# Editing a nanobody against a DUF1772 protein

The target is a DUF1772-domain-containing protein from Helotiales.

Target sequence: MADQTFPIRLAQTLGLTTQGIIAGLSLSYSIIAVPRLLESPTPLMLKQWATMYNTGKLFMPPLSLLSASTFFYLASQFRHVPSSLAAQKYWMFITAGILACAQVPYTVLLMKGTNGRLMEKEKEVRSLKSGDRIVEIGVGERESARELVDWWAVLNLGRSTFLTAGFVVAVWNVVN

Starting nanobody, numbered sequentially along the chain: EVQLVESGGGLVQAGGSLRLSCVASGITIGNNFMAWYRQPPGNERDWVATIYGSQTDYADSVKGRFTVSRDNAKNTLYLQMNSLEPEDTATYYCWDNLNRIWGQGTLVTVSS

This is the structural model for those sequences.
């Protein structure tokens, strides 16, 4: 008989490791990175935020989909046993998978506008002549770049909550 | 090589008791999700009991009469069957969900 434990162990390893990494990275953006950005002059703050954002969008969505897929695969292992214990394990992995992939629609619906405004402000600062880049830039709108970066951290903390909850539910389900 | 071997089946009179054993080899059963099933003669296999860690669950037809347990030192799953009835007559199988394996089964016959 083929060894059927390897795919399950692989899914557990990949899913938990990936989810833990993205939950930790997402949380650190809000509690470590953004407070450091807010200590910088506005031109530097915007450039560093944009670098952080562009790097994150390469990794975070595909990794969240990978972890969600592994959790849905693990859930499917419990559908065939008519037991309340099996149903509990099934729905906990389903919940973990939903929480893991929820960051994608969360970003599109709640953060896309703020991301767009911040990228616009970074582009404007980047296009200024060298003599202008020391001065705080007030673009024609009255919103502060600092207020937007701070708001981004608040929105991202909400996103981090989904990722962390998905990780905790998945870990609890694997170890218990 | 991973396998499950059931034992302890036999003939018993109604109202009697039996304890089935399921010895695992090639794996440590630990806290694995494991179950007992039974297949009455000429019928389909029915779920009987599940154990996962210290949690247990039972089919309504056996609740209060059957107890599933596990001894990790002996790498063995047990099914204590009390107050047996003729309708409990079946071949009993051990199932390990993680490894997706069945045991060979042990026959329990309950005579009236």

All structures and binding effects described here are computed predictions, not laboratory measurements.

## 1. Positions 97 and 101

What does leucine in place of both Asn97 and Ile101 do in CDR3?

Prediction: Computed binding goes up, and this design becomes the running best. Asn97 only grazes target Gln77 and Phe78, whereas Leu97 rests against both, plausibly because a nonpolar side chain suits the aromatic ring. Position 101 makes no lasting contact either way. Binder Thr50 also gains contact with target Ser83, and binder Trp95 with target Val81. The edits share the credit.

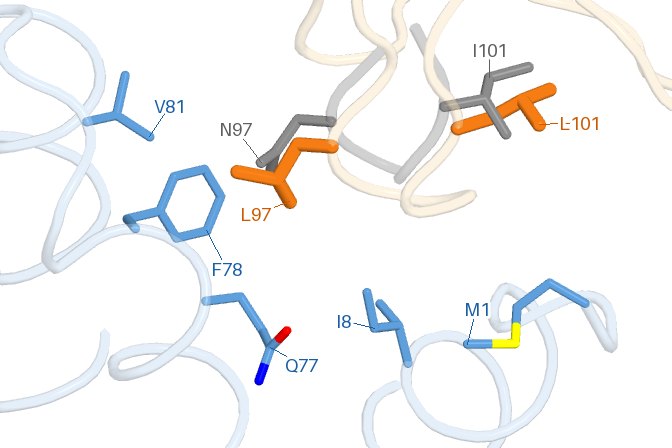
Leucines at 97 and 101 near target Gln77 and Phe78, with old side chains gray, new ones orange and target residues blue. Here and below, any dashes link polar atoms that lie close in one sampled model; the text follows the consensus of the predictions, so the two can differ.

## 2. Position 52

How does leucine in place of Tyr52 fare in CDR2?

Prediction: Predicted binding is improved, and the edit is kept. Tyr52 hydrogen-bonds to target Lys89 and the backbone of Val174 and Asn176, while Leu52 keeps only nonpolar contact with Lys89. Binder Arg100 newly meets target Pro7 and Ile8, so the smaller side chain may let the nanobody settle better.

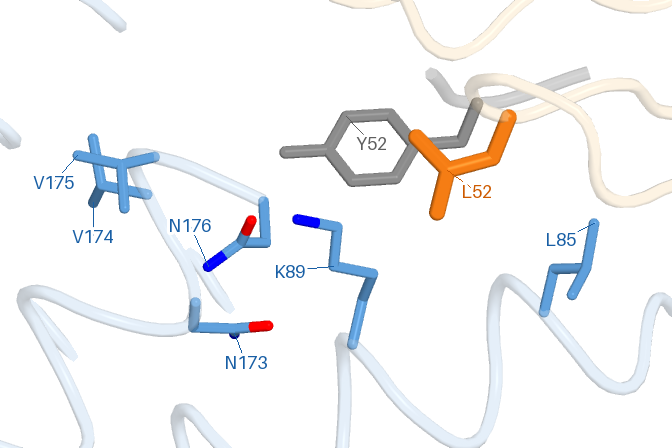
Leucine in place of Tyr52, near target Lys89, Val174 and Asn176.

## 3. Positions 50, 56 and 97

What follows from arginine in place of Thr50 and isoleucine in place of Thr56 in CDR2, with phenylalanine in place of Leu97 in CDR3?

Prediction: The combination is strongly disfavored by the calculation and is dropped. No reliable binding arrangement emerges. In the running best, Thr50 lies against target Ser83 and Leu85, Thr56 skims Leu85, and Leu97 meets Gln77 and Phe78. Crowding by larger side chains is possible, but no single edit can be blamed.

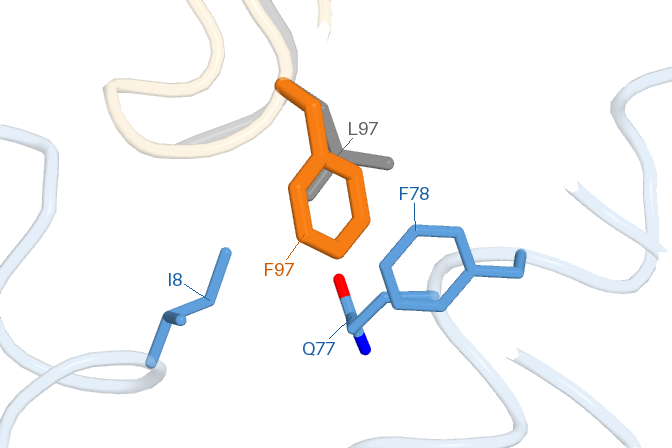
Phenylalanine in place of Leu97, laid onto the earlier pose beside target Ile8, Gln77 and Phe78.

## 4. Position 99

What is the effect of aspartate in place of Asn99 in CDR3?

Prediction: Predicted binding is essentially unchanged, so Asn99 stays. Aspartate trades contact with target Thr5 for a salt bridge to Arg9. Binder Leu97 gains target Ile8, while binder Arg100 loses target Pro7. The charge pair may only repay the cost of shedding water.

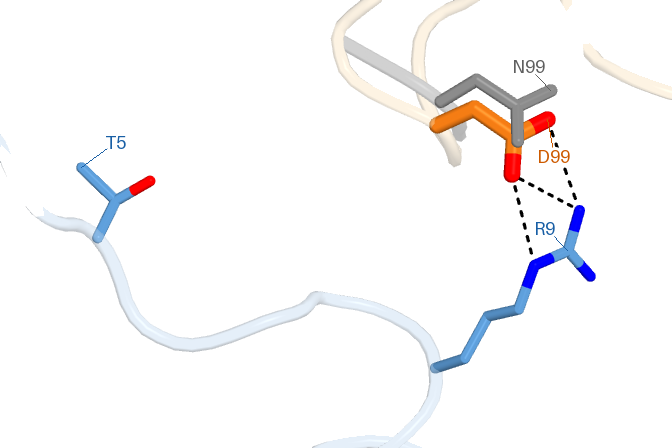
Aspartate in place of Asn99, with target Thr5 and Arg9.

## 5. Positions 55 and 99

What about isoleucine in place of Gln55 in CDR2, with leucine in place of Asn99 in CDR3?

Prediction: Computed binding goes down sharply, and neither edit is kept. Ile55 touches target Leu85 as glutamine does, but Leu99 only brushes target Gln4 and Thr5. Although binder Leu98 gains target Thr5, binder Thr50 loses target Ser83, and binder Arg100 loses its hydrogen bond to target Gln77. These losses may explain the decline.

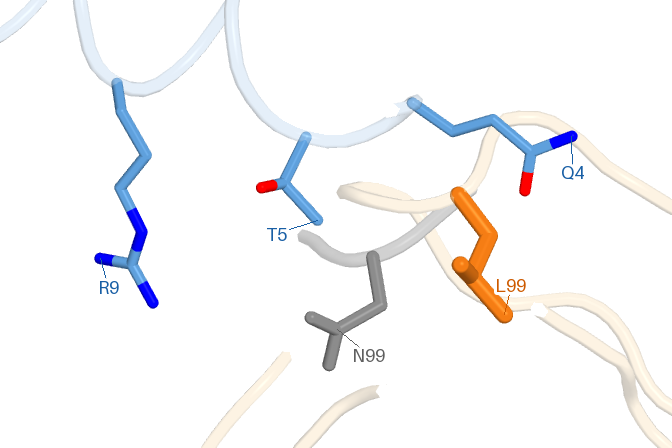
Leucine in place of Asn99, near target Gln4, Thr5 and Arg9.

## 6. Positions 28, 33 and 99

How do aspartate in place of Thr28 and valine in place of Phe33 in CDR1 combine with phenylalanine in place of Asn99 in CDR3?

Prediction: The set is expected to enhance affinity and becomes the running best. The pose shifts. Phe99 extends the contact with target Thr5 to Ile8, a good nonpolar partner for a ring. Val33 keeps target Phe78, gives up Val81, Leu85 and Ala86, and gains Lys89. Position 28 has no stable contact before or after.

Binder Leu97 takes up target Val81 as binder Trp95 leaves it, binder Val2 reaches target Thr5, and binder Thr50 hydrogen-bonds to target Ser83. Contacts with target Pro7 and Arg9 lapse. The gain belongs to the edits together.

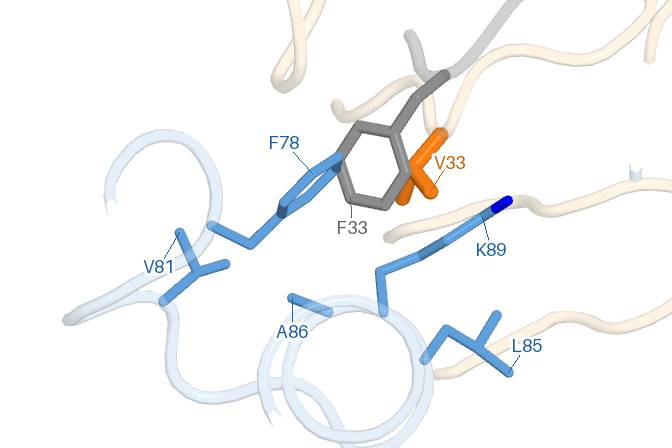
Valine in place of Phe33, among target Phe78, Val81, Leu85, Ala86 and Lys89.

## 7. Positions 52, 57 and 99

What happens with tyrosine in place of Leu52 and serine in place of Asp57 in CDR2, plus asparagine in place of Phe99 in CDR3?

Prediction: Predicted binding is greatly reduced, and the running best stands. The model cannot place this nanobody with confidence. The edits remove Leu52 from target Leu85 and Lys89, Phe99 from Thr5 and Ile8, and the Asp57 carboxylate that hydrogen-bonds to Ser83 and Ser84. Any of these could matter.

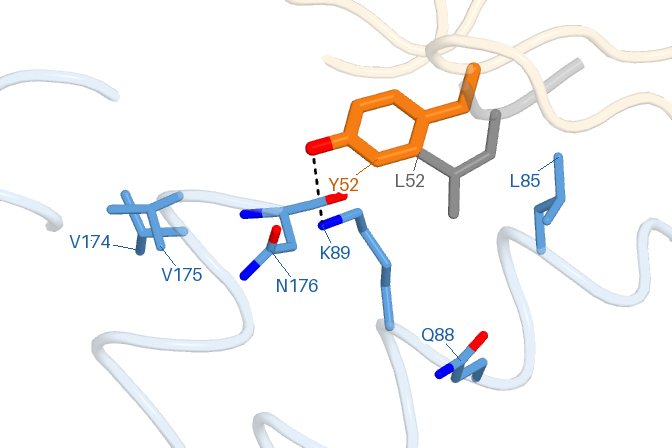
Tyrosine in place of Leu52, near target Leu85, Lys89 and Asn176.

## 8. Positions 97 and 99

How does CDR3 respond to tyrosine in place of Leu97 and leucine in place of Phe99?

Prediction: The pair is predicted to be highly damaging and is discarded. Of leucine's target partners Phe78, Val81 and Ala86, Tyr97 retains only Val81. Leu99 meets target Gln4 instead of Thr5 and Ile8. Binder Val2, Leu98 and Arg100 lose their links to target Thr5, Phe78 and the Gln77 backbone, respectively, suggesting that the loop is displaced.

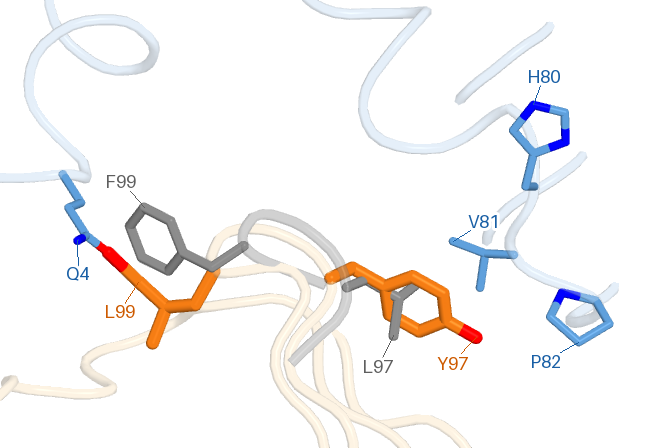
Tyrosine at 97 and leucine at 99 near target Gln4 and Val81, with the old binder laid onto the new pose.

## 9. Position 97

What does phenylalanine in place of Leu97 do alone in CDR3?

Prediction: Computed binding goes down, so leucine remains. The ring meets the same target residues, Phe78, Val81 and Ala86. Binder Val33 gains target Ala86, while binder Leu101 loses target Gln4. The contacts explain little, though a flat, rigid ring may fit less well than leucine.

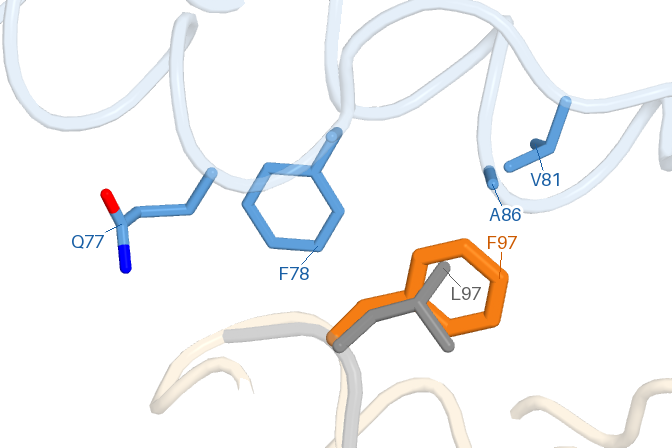
Phenylalanine in place of Leu97, beside target Phe78, Val81 and Ala86.

## 10. Position 57

What comes of asparagine in place of Asp57 in CDR2?

Prediction: This edit is expected to reduce affinity severely and is not kept. No dependable pose is found. Asp57 hydrogen-bonds to target Ser83 and Ser84, including the latter's backbone, and lies against Leu85. Asparagine is similar in size but swaps a charged oxygen for a hydrogen-bond donor, so the site probably needs the carboxylate.

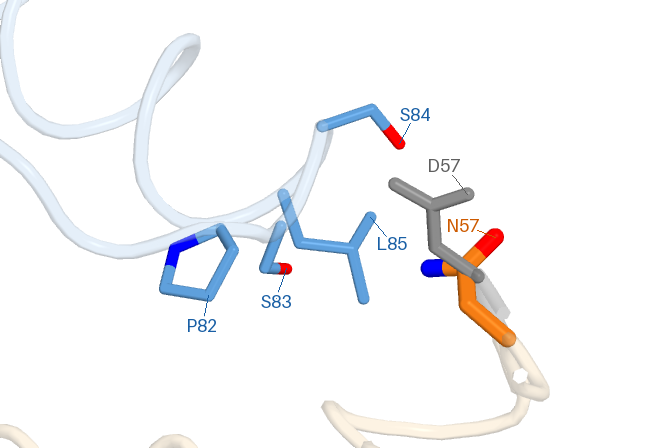
Asparagine in place of Asp57, near target Ser83, Ser84 and Leu85.

## 11. Position 95

How does phenylalanine in place of Trp95 fare at the base of CDR3?

Prediction: The edit is favored by the calculation and joins the running best. Neither ring contacts the target consistently, so the interface offers no explanation. The smaller ring might support the loop better.

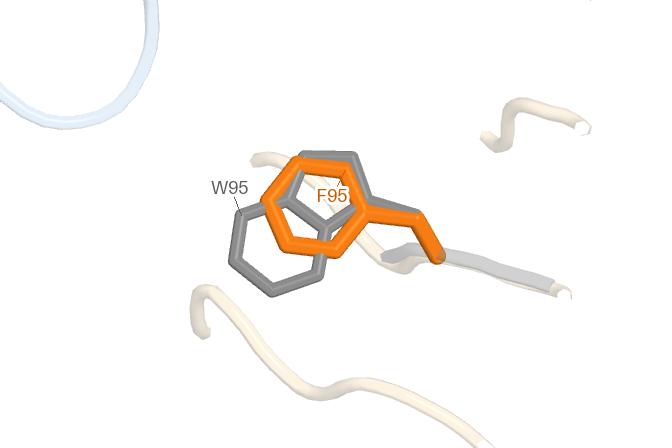
Phenylalanine in place of Trp95, with no target residue close enough to draw.

## 12. Position 56

What is the result of tyrosine in place of Thr56 in CDR2?

Prediction: The edit is predicted to be tolerated, without clear benefit, and Thr56 stays. Both side chains only skim target Leu85, so the added bulk probably goes unused. Binder Arg100 gains a hydrogen bond to the backbone of target Arg79.

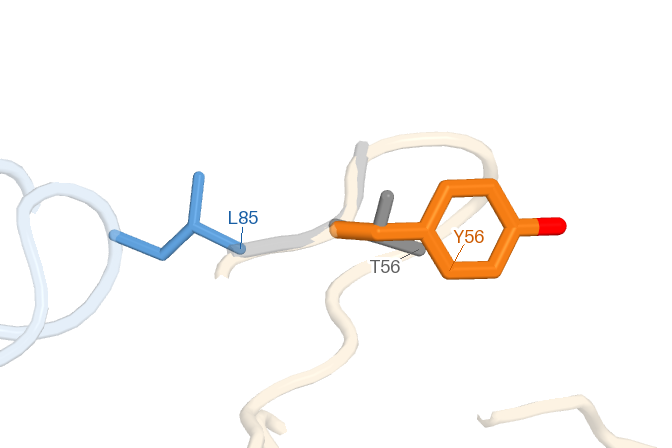
Tyrosine in place of Thr56, beside target Leu85.

## 13. Positions 31 and 50

What does histidine do in place of both Asn31 in CDR1 and Thr50 in CDR2?

Prediction: Predicted binding is much reduced, and both edits are dropped. Asn31 grazes target Val175 and Asn176, whereas His31 rests against Val175 and hydrogen-bonds to its backbone. His50 touches target Val81 and Ser83 but loses threonine's Ser83 hydrogen bond and Leu85 contact. Binder Asp57 also loses target Ser83. Disruption around this serine is a plausible cause, though the edits are not separated.

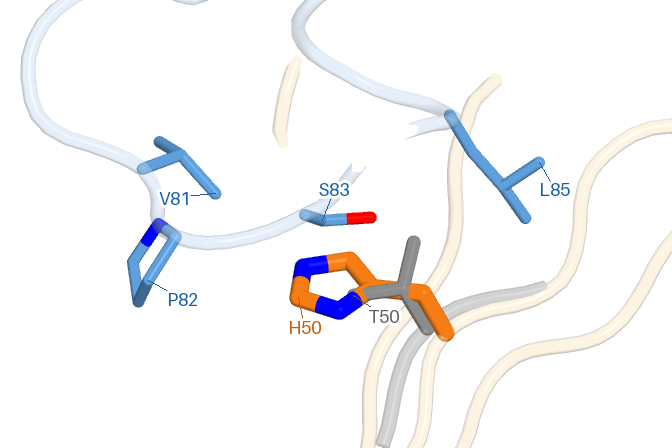
Histidine in place of Thr50, near target Val81, Ser83 and Leu85.

## 14. Position 98

What about tyrosine in place of Leu98 in CDR3?

Prediction: Computed binding goes down steeply, and Leu98 is retained. Tyrosine keeps target Ile8 and Phe78, adds Phe93 and hydrogen-bonds to Gln12, while binder Asp57 loses its close packing with target Ser83. The contacts hardly explain so large a fall, but the longer side chain may strain the fit.

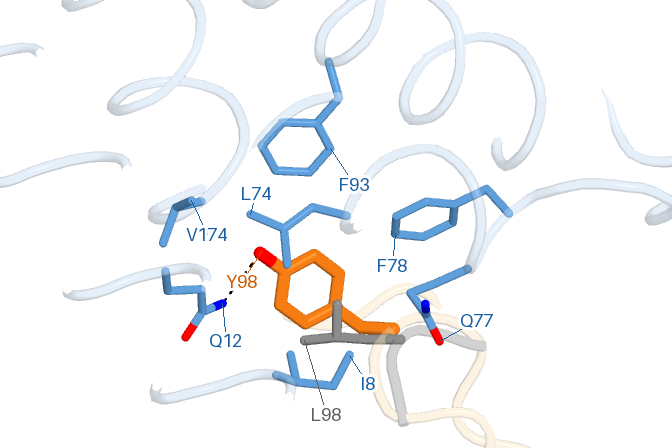
Tyrosine in place of Leu98, among target Ile8, Gln12, Phe78 and Phe93.

## 15. Positions 98, 99 and 100

How does CDR3 take phenylalanine in place of Leu98, isoleucine in place of Phe99 and tyrosine in place of Arg100?

Prediction: The design is heavily disfavored by the calculation, and the running best holds. It has no trustworthy pose. The edits replace the side chains covering target Thr5, Ile8 and Phe78, along with the arginine that hydrogen-bonds to the Gln77 backbone. Their separate effects are unknown.

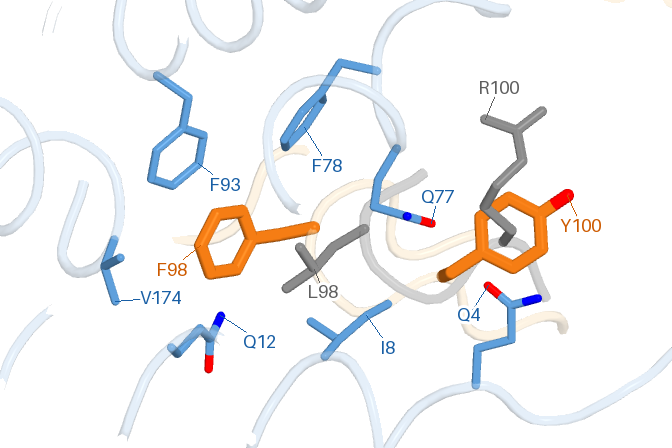
Phenylalanine at 98 and tyrosine at 100, near target Ile8, Gln77 and Phe78.

## The final design

The overall best is design 11, carrying Asp28, Val33, Leu52, Phe95, Leu97, Phe99 and Leu101. Its predicted binding is far better than the starting nanobody's, and its interface is modelled with confidence.

Final sequence: EVQLVESGGGLVQAGGSLRLSCVASGIDIGNNVMAWYRQPPGNERDWVATILGSQTDYADSVKGRFTVSRDNAKNTLYLQMNSLEPEDTATYYCFDLLFRLWGQGTLVTVSS

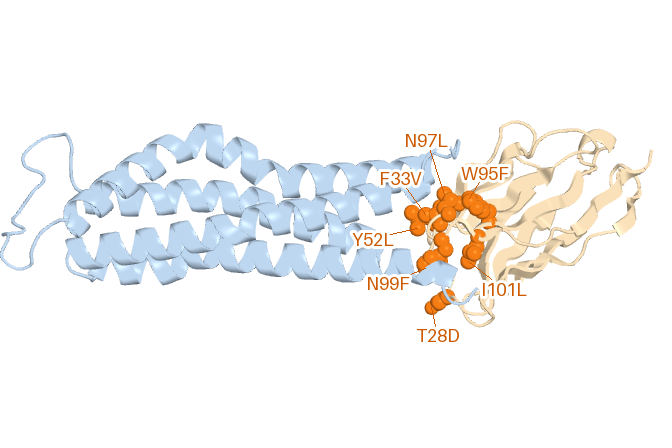
The final complex, with the target pale blue, the binder pale orange and side chains that differ from the start as orange spheres.

## What does this target want from a binder?

The predictions favor nonpolar cover for the target's helical surfaces. Binder Leu97 meets target Phe78, Val81 and Ala86, binder Leu98 spans target Ile8 and Phe78, and binder Phe99 covers target Thr5 and Ile8. Binder Val33 and Leu52 lie against target Lys89. Phenylalanine is also preferred to tryptophan at binder position 95, without direct contact.

At target Ser83 and Ser84, the predictions favor compact hydrogen-bonding partners: binder Asp57 above all, supported by Thr50. The favored design also keeps binder Arg100 against the backbone of target Gln77.

The calculations argue against aromatic rings at binder positions 97 and 98, tyrosine at 52 and losing the carboxylate at 57. Larger residues at 50, and leucine or isoleucine at 99, appear only in disfavored combinations, so they are suspect without being isolated. An added salt bridge or hydrogen bond does not by itself ensure better predicted binding.